Nanobody design against a bacterial HigB family toxin

The starting design is a 126-residue nanobody (VHH), modelled against a HigB family toxin from a bacterial type II toxin-antitoxin system. Every structure and binding effect described here is a computed prediction, with no measurement behind it.

Target sequence: MRVISKKPLREYWGKRPDTKSALEHWWKVTRKARWRNFADVRQSFGSADQRFGWTIFNIGGNKCRLVAKIDHLRGRVYVHRVMTHGEYDRGDWLRE

Starting nanobody: QVQLVESGGGLVQAGDSLRLSCAASGRISSDWAMAWFRQAPGKEREFVAAIIEEMGYRYYADSVRGRFTISKDNAKNTVNLRMNSLKSEDTAIYYCAAAEPSPGFLVDRAKNYDYWGQGTQVTVSS

The predicted pose of the binder on its target:
């Protein structure tokens, strides 16, 4: 998959350095993957979930949430936000 | 087909409270977003508040946070907006809106809502 972009990941681990290893792992796995559907996403990341057309990844257990839009046809992953567990639980990922 | 009907608008004084109701008819599930938007004369329609009952999410514009409360009465299939400490800046037509889930949905975007009520006028005088 083409990840668009790595910038939100770098910005997040710049503030939360303990998340860097887990976010880089997600990025490396995702770039090598060919996710034709959500079942393929869960083969790579068993805790992945879908809500309101977004895909939610649990990074490093409870270290952070990564919210993305996935274009399976074009093989693209658009990173919307990387956020704390609390920010995700409040629904901050559904706001601009 | 969904129909939305707002009620509870009127003329009030600054500092007063008002409660708006939105009655929904047709099929709305608990995972739909329901929202209030408002439009003052000569201005764009702006987001006020939203609720997604299944997720337990409630959202507010910064201009109304702490003054307005959105809630849903599932037994009556209604969404309510309790407006406290009203200001002249709150004067607008208030619209109820609803949306079913869609890819890339954002709760505070008017274009993401498929169903709209006719609006109810709220006028706050000094």
């Amino acid at each position: 998959m083409r990840v668009i972009s790595k910038k939100p990941l770098r910005e997040y681990w710049g503030k939360r350095p303990d998340t860097k290893s887990a976010l880089e792992h997600w990025w490396k796995v995702t770039r090598k993957a060919r996710w034709r559907n959500f079942a393929d996403v869960r083969q790579s990341f068993g805790s992945a979930d879908q809500r309101f057309g977004w895909t939610i990844f649990n990074i490093g257990g409870n270290k952070c949430r990564l919210v993305a839009k996935i274009d399976h046809l074009r093989g693209r992953v658009y990173v919307h936000r990387v956020m704390t567990h609390g920010e995700y639980d409040r629904g901050d990922w559904l706001r601009e | 087909q969904v129909q939305l009907v707002e009620s509870g608008g009127g003329l009030v004084q600054a500092g007063d409270s008002l409660r708006l109701s939105c009655a929904a008819s047709g099929r709305i599930s608990s995972d739909w977003a329901m929202a209030w938007f408002r439009q003052a004369p000569g201005k764009e329609r702006e987001f006020v508040a939203a609720i997604i009952e299944e997720m337990g999410y409630r959202y507010y514009a910064d201009s109304v946070r702490g003054r307005f409360t959105i809630s849903k009465d599932n037994a009556k299939n209604t969404v309510n907006l309790r407006m406290n400490s009203l200001k002249s800046e709150d004067t607008a037509i208030y619209y109820c809106a609803a949306a079913e889930p869609s890819p890339g949905f954002l709760v505070d975007r008017a274009k993401n809502y498929d169903y709209w009520g006719q609006g109810t006028q709220v006028t706050v005088s000094s």

Numbering runs sequentially along each chain and follows no antibody scheme. The nanobody sits on two parts of the target, the segment from R51 to W54 and the partly helical C-terminal stretch from Y88 to E96. In CDR2, I52 and M55 lie against the first, while Y57 and Y59 cover much of the second. CDR3 also spans both, from P101 on target F52 to D108 and R109, which form salt bridges with target R95 and E96. In the framework, the backbone of Y60 hydrogen-bonds to target R95, and R65 places a like charge near it.

All mutations are in the nanobody. Each candidate is made from, and compared with, the parent sequence, meaning the best design up to that point.

Candidate 1. R109Y, in CDR3, is predicted to destabilize the complex. In the parent sequence, the arginine lies against target E96 and forms a salt bridge with it. With tyrosine there, the nanobody cannot be placed reliably. A neutral ring cannot pair with the glutamate's charge, which is the likely cost. R109 stays.

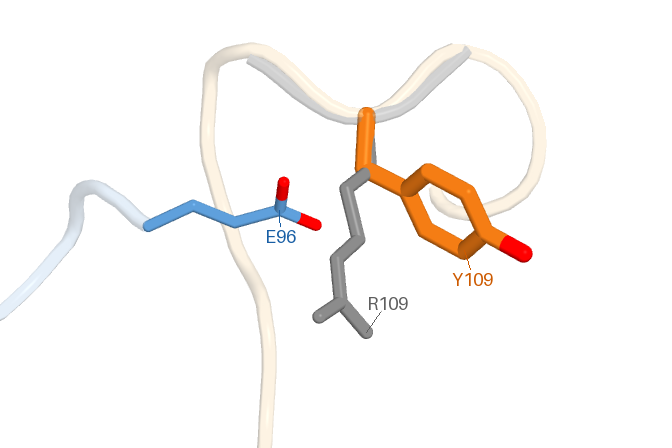
R109Y near target E96, overlaid on the parent's pose, with the old side chain gray, the new one orange and target residues blue. Each close-up shows one of several predicted models, with close polar atoms joined by dashes; some don't hold up in repeat predictions, and the text doesn't count them.

Candidate 2. With Y57W in CDR2 and E100R in CDR3, the modelled interaction gets stronger. The tyrosine lay across target D89, R90, G91, W93 and L94, hydrogen-bonding to W93 and the backbone of Y88. Tryptophan gives up those bonds but covers the same patch, reaches target F52 and hydrogen-bonds to the backbone of D89. Nearby, binder P103 comes to rest on target W54, while R109 stops packing against E96. Position 100 has no lasting target contact before or after. The broader ring plausibly helps, but the two mutations are not tested apart. Both enter the parent sequence.

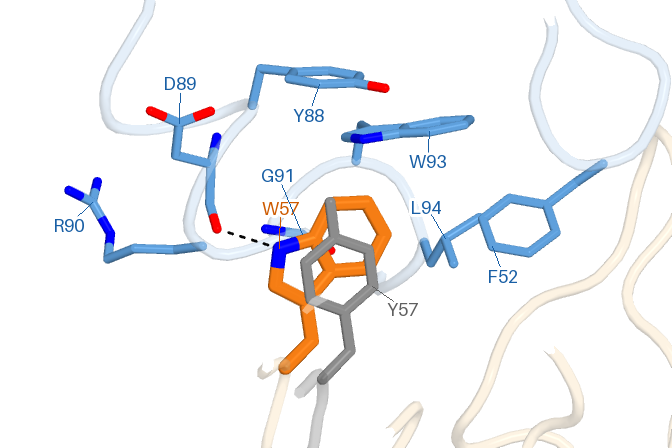
Y57W among target F52, Y88, D89, R90, G91, W93 and L94.

Candidate 3. The CDR3 mutation P101D is predicted to make the nanobody bind much more weakly. Proline rests on the ring of target F52, whereas the aspartate variant has no dependable placement. A carboxylate is a poor partner for an aromatic face, and losing proline may also loosen the loop. The parent sequence keeps P101.

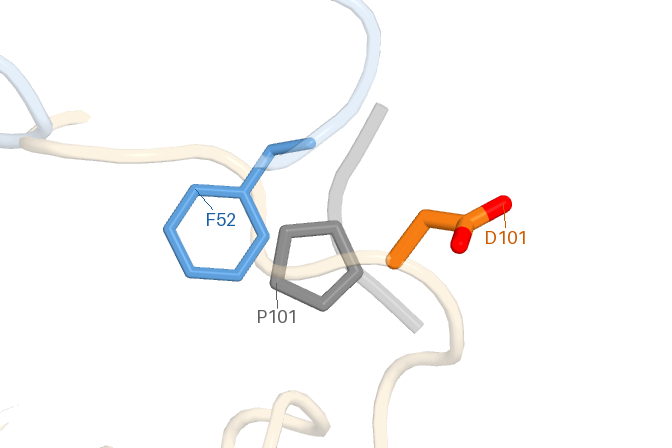
P101D beside target F52, overlaid on the parent's pose.

Candidate 4. G104L, further along CDR3, is predicted to destabilize the complex severely. The glycine only grazes target W54, yet replacing it leaves the binding arrangement uncertain. There may be no room for a side chain, or the loop may need a backbone conformation that glycine adopts most easily. The mutation is dropped.

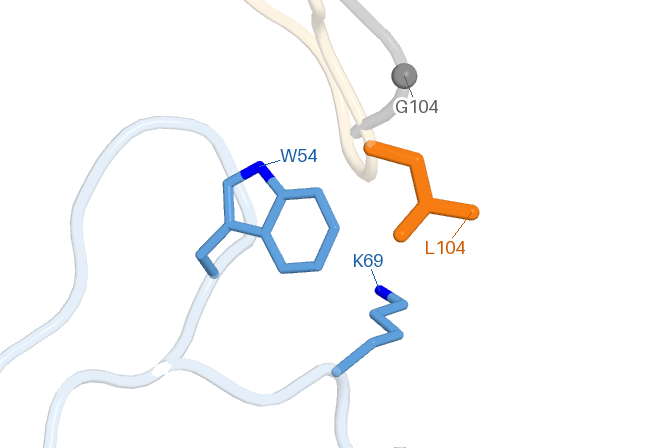
G104L with target W54 and K69.

Candidate 5. Combining E54L in CDR2 with L106I in CDR3 makes the modelled interaction weaker. Binder E54 forms a salt bridge with target R51, which the substituted leucine hardly reaches. At 106, leucine packs against target L94 and R95, while isoleucine shifts to R95 and E96. Binder I52 also loses contact with target F52. Either the missing charge pair or the poorer hydrophobic packing could be responsible, and neither mutation is kept.

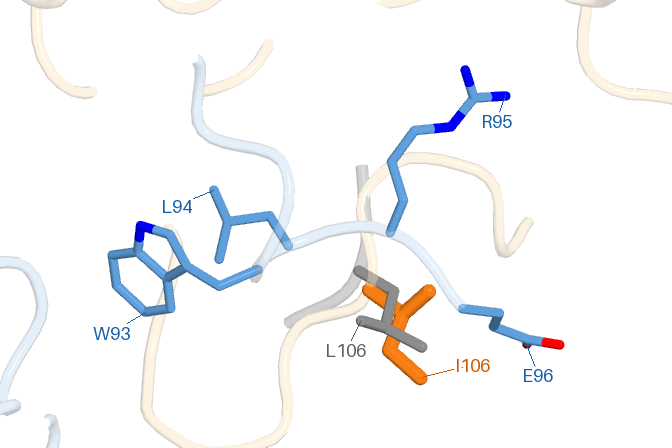
L106I with target W93, L94, R95 and E96.

Candidate 6. For G104I, the prediction is much weaker binding. Glycine's light touch on target W54 gives way to a complex that cannot be modelled with confidence. Isoleucine branches close to the backbone and, like leucine before it, probably crowds or distorts this part of CDR3. G104 remains.

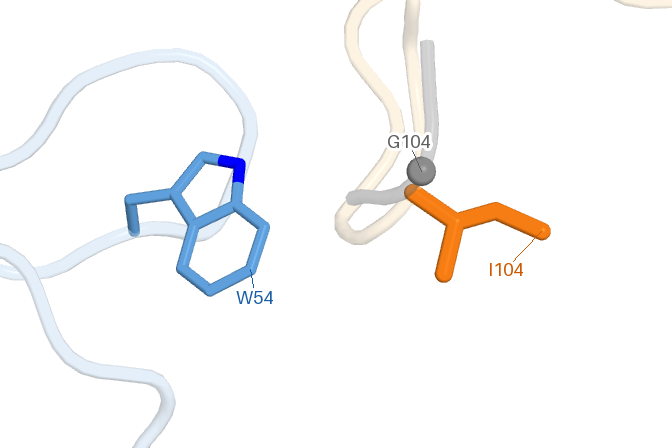
G104I next to target W54.

Candidate 7. V107E and D108L, neighbours in CDR3, are together predicted to destabilize the complex greatly. V107 packs against target L94 and shares a backbone-to-backbone hydrogen bond with it, and D108 forms a salt bridge with target R95. The double mutant has no reliable position on the target. It puts a charge where a hydrophobic contact was and removes the charge facing R95, so either change could do the damage. Both are discarded.

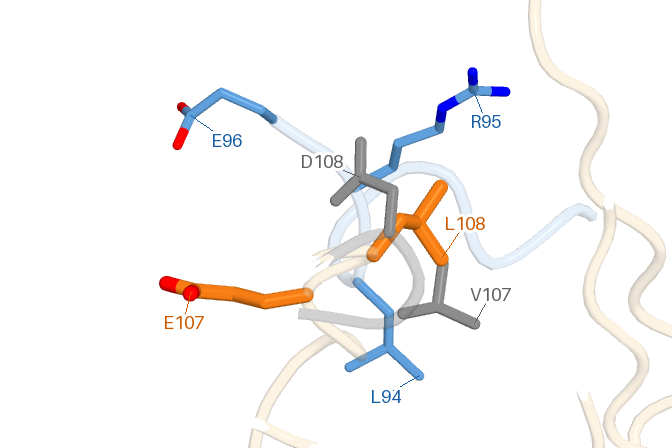
V107E and D108L with target L94, R95 and E96, overlaid on the parent's pose.

Candidate 8. With A99T, near the start of CDR3, the nanobody is predicted to bind much more tightly. Neither alanine nor threonine holds a contact with the target, but the interface shifts elsewhere. The backbone of binder G104 now hydrogen-bonds to that of target G53, the backbone of F105 bonds to target W54, and Y59 packs against target L94. Meanwhile, P103 leaves target G53 and W54, and L106 leaves R95. Threonine may support a loop shape that lines the backbone up better with the target. A99T is carried forward.

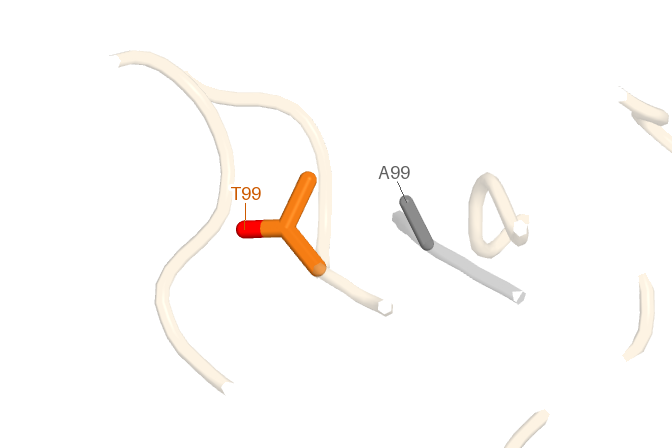
A99T, with no target residue close enough to be drawn.

Candidate 9. F105H, in CDR3, makes the modelled interaction far weaker. The phenylalanine hydrogen-bonds to target W54 through its backbone, which histidine could also do, yet the variant finds no convincing placement. That contact alone does not explain the result. The larger, less polar ring may help hold the loop in shape, and F105 is retained.

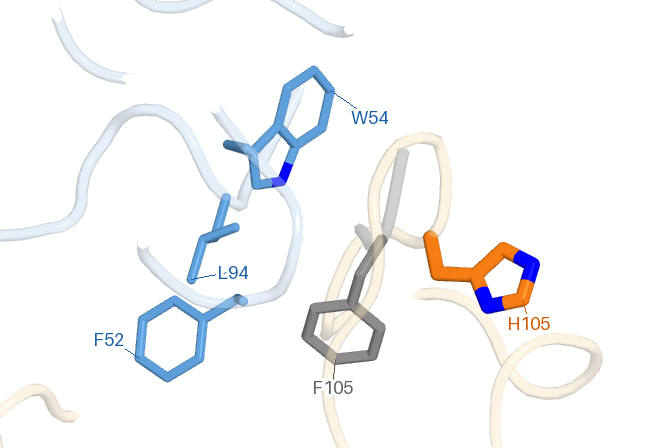
F105H with target F52, W54 and L94.

Candidate 10. Pairing G104L with F105W is predicted to destabilize the complex sharply. In the parent sequence, these residues make backbone hydrogen bonds to target G53 and W54, respectively. With both enlarged, the pose is uncertain. G104L was already very costly in an earlier parent, so little can be concluded about tryptophan at 105. The parent sequence is unchanged.

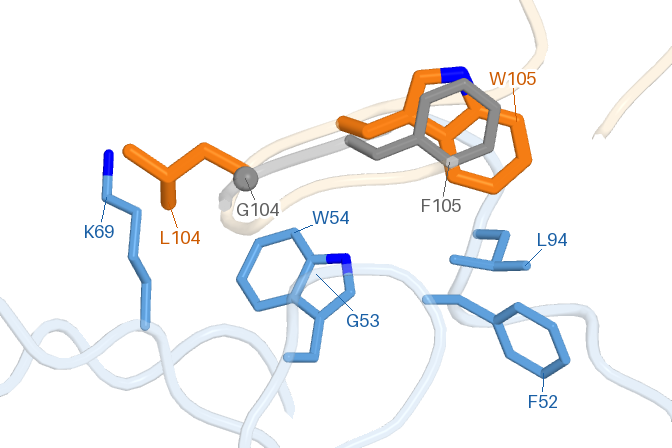
G104L and F105W with target F52, G53, W54, K69 and L94, overlaid on the parent's pose.

Candidate 11. Y59D, in CDR2, is predicted to weaken binding greatly. Tyrosine lies over target G91, L94 and R95 and hydrogen-bonds to the backbone of G91. Aspartate reaches only R95, with which it forms a salt bridge. Binder L106 regains contact with R95, but E54 loses its salt bridge with target R51, and W57 loses both its hydrogen bond to target D89 and its packing on W93. The new charge pair apparently cannot replace a ring that covers the surface and may steady the rest of CDR2. Y59 stays.

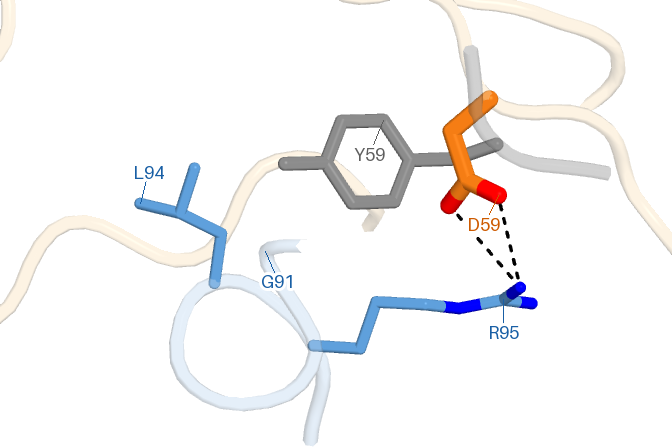
Y59D with target G91, L94 and R95.

Candidate 12. When G104L is joined by V107Y, the modelled interaction becomes much weaker. G104 has its backbone bond to target G53, while V107 bonds to the backbone of target L94 and packs against L94 and R95. No trustworthy pose emerges for the variant. Tyrosine may be too bulky here, but G104L could account for the whole loss. Neither is adopted.

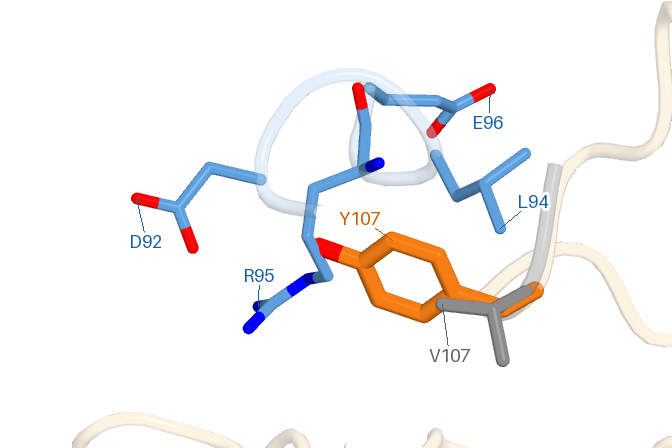
V107Y with target D92, L94, R95 and E96, overlaid on the parent's pose.

Candidate 13. A33V, in CDR1, is predicted to stabilize the complex. Neither the old residue nor the new one has a persistent target contact, and no contacts change elsewhere to explain the gain. Valine may fill space within the nanobody and support the binding loops. It becomes part of the parent sequence.

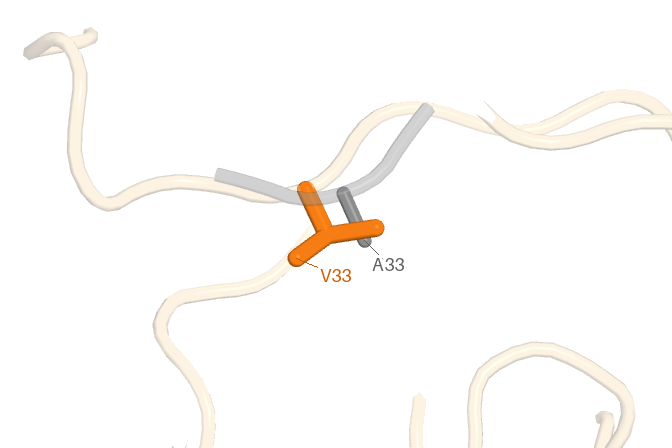
A33V, with no target residue near enough to be shown.

Candidate 14. With L106K in CDR3, the nanobody is predicted to bind far more weakly. Leucine packs against target L94 and E96. Lysine keeps E96, hydrogen-bonds to its backbone and touches target W54, but leaves L94. Binder V107 also loses its packing on L94, and D108 its hydrogen bond to the E96 backbone. Hydrophobic cover of L94 seems to be worth more than the new contacts, and L106 is kept.

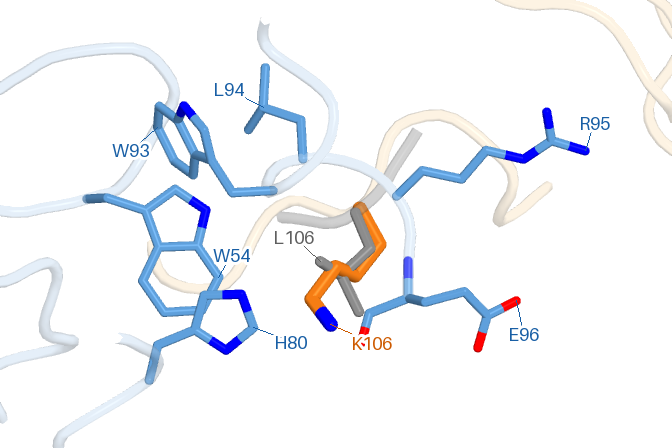
L106K with target W54, H80, W93, L94, R95 and E96.

Candidate 15. L106E is predicted to destabilize the complex heavily. Where leucine rested on target L94 and E96, glutamate leaves the nanobody without a well-defined position. It may be repelled by E96, but since the opposite charge also fared badly, loss of the hydrophobic side chain is the likelier shared cause. The parent sequence stands.

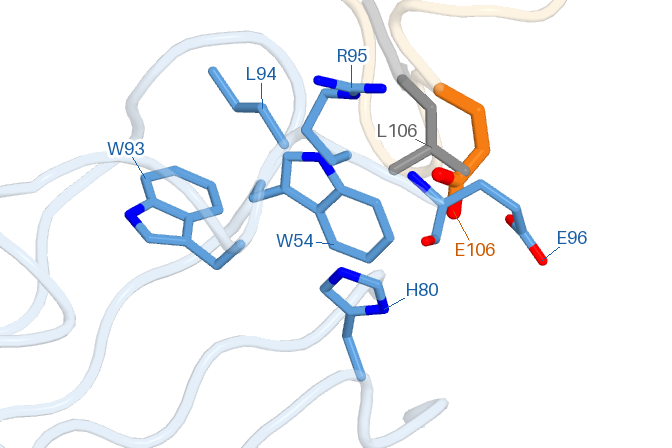
L106E with target W54, H80, W93, L94, R95 and E96, overlaid on the parent's pose.

Candidate 16. I52V in CDR2 together with V107P in CDR3 gives a much weaker modelled interaction. Binder I52 packs against target F52, and V107 contacts target L94 and R95, with its backbone bond to L94. The variant cannot be positioned with any certainty. Valine shortens the reach toward F52, while proline restricts the backbone and has no amide hydrogen to donate. Their effects cannot be separated, and both are set aside.

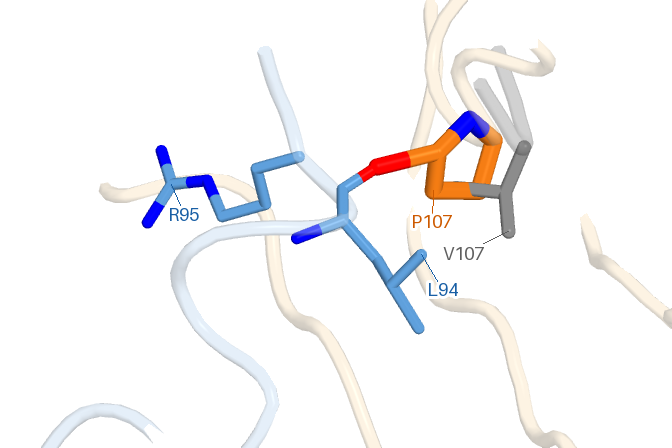
V107P with target L94 and R95.

The best design overall is candidate 13, which carries A33V, Y57W, A99T and E100R. It is predicted to bind much more tightly than the starting nanobody, and its interface is modelled with confidence.

Final nanobody: QVQLVESGGGLVQAGDSLRLSCAASGRISSDWVMAWFRQAPGKEREFVAAIIEEMGWRYYADSVRGRFTISKDNAKNTVNLRMNSLKSEDTAIYYCAATRPSPGFLVDRAKNYDYWGQGTQVTVSS

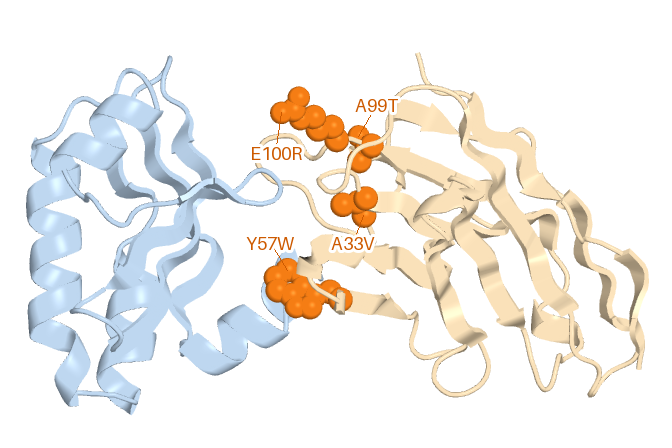
The whole final complex, with the target pale blue, the nanobody pale orange and the side chains that differ from the start as orange spheres.

For this target, the predictions favor hydrophobic cover of F52 and L94, with complementary charges nearby. On the binder, I52, M55, W57 and P101 gather around target F52, while W57, Y59, L106 and V107 cover target L94. Broad aromatic side chains suit positions 57 and 59, and leucine is preferred to the charged residues tried at 106. Acidic residues at binder 54 and 108 face target R51 and R95, and arginine at 109 faces target E96, although only the last of these pairings is tested alone.

The predictions also favor a CDR3 shape that lets the backbones of G104, F105 and V107 hydrogen-bond to target G53, W54 and L94. That argues for keeping glycine at 104, phenylalanine at 105 and, less certainly, valine at 107. Threonine at 99 and valine at 33 appear to help from behind the interface. The changes to avoid are bulk at 104, histidine at 105, loss of the positive charge at 109, and charged replacements for the packing residues at 59, 101 and 106, even where they offer a new salt bridge or hydrogen bond.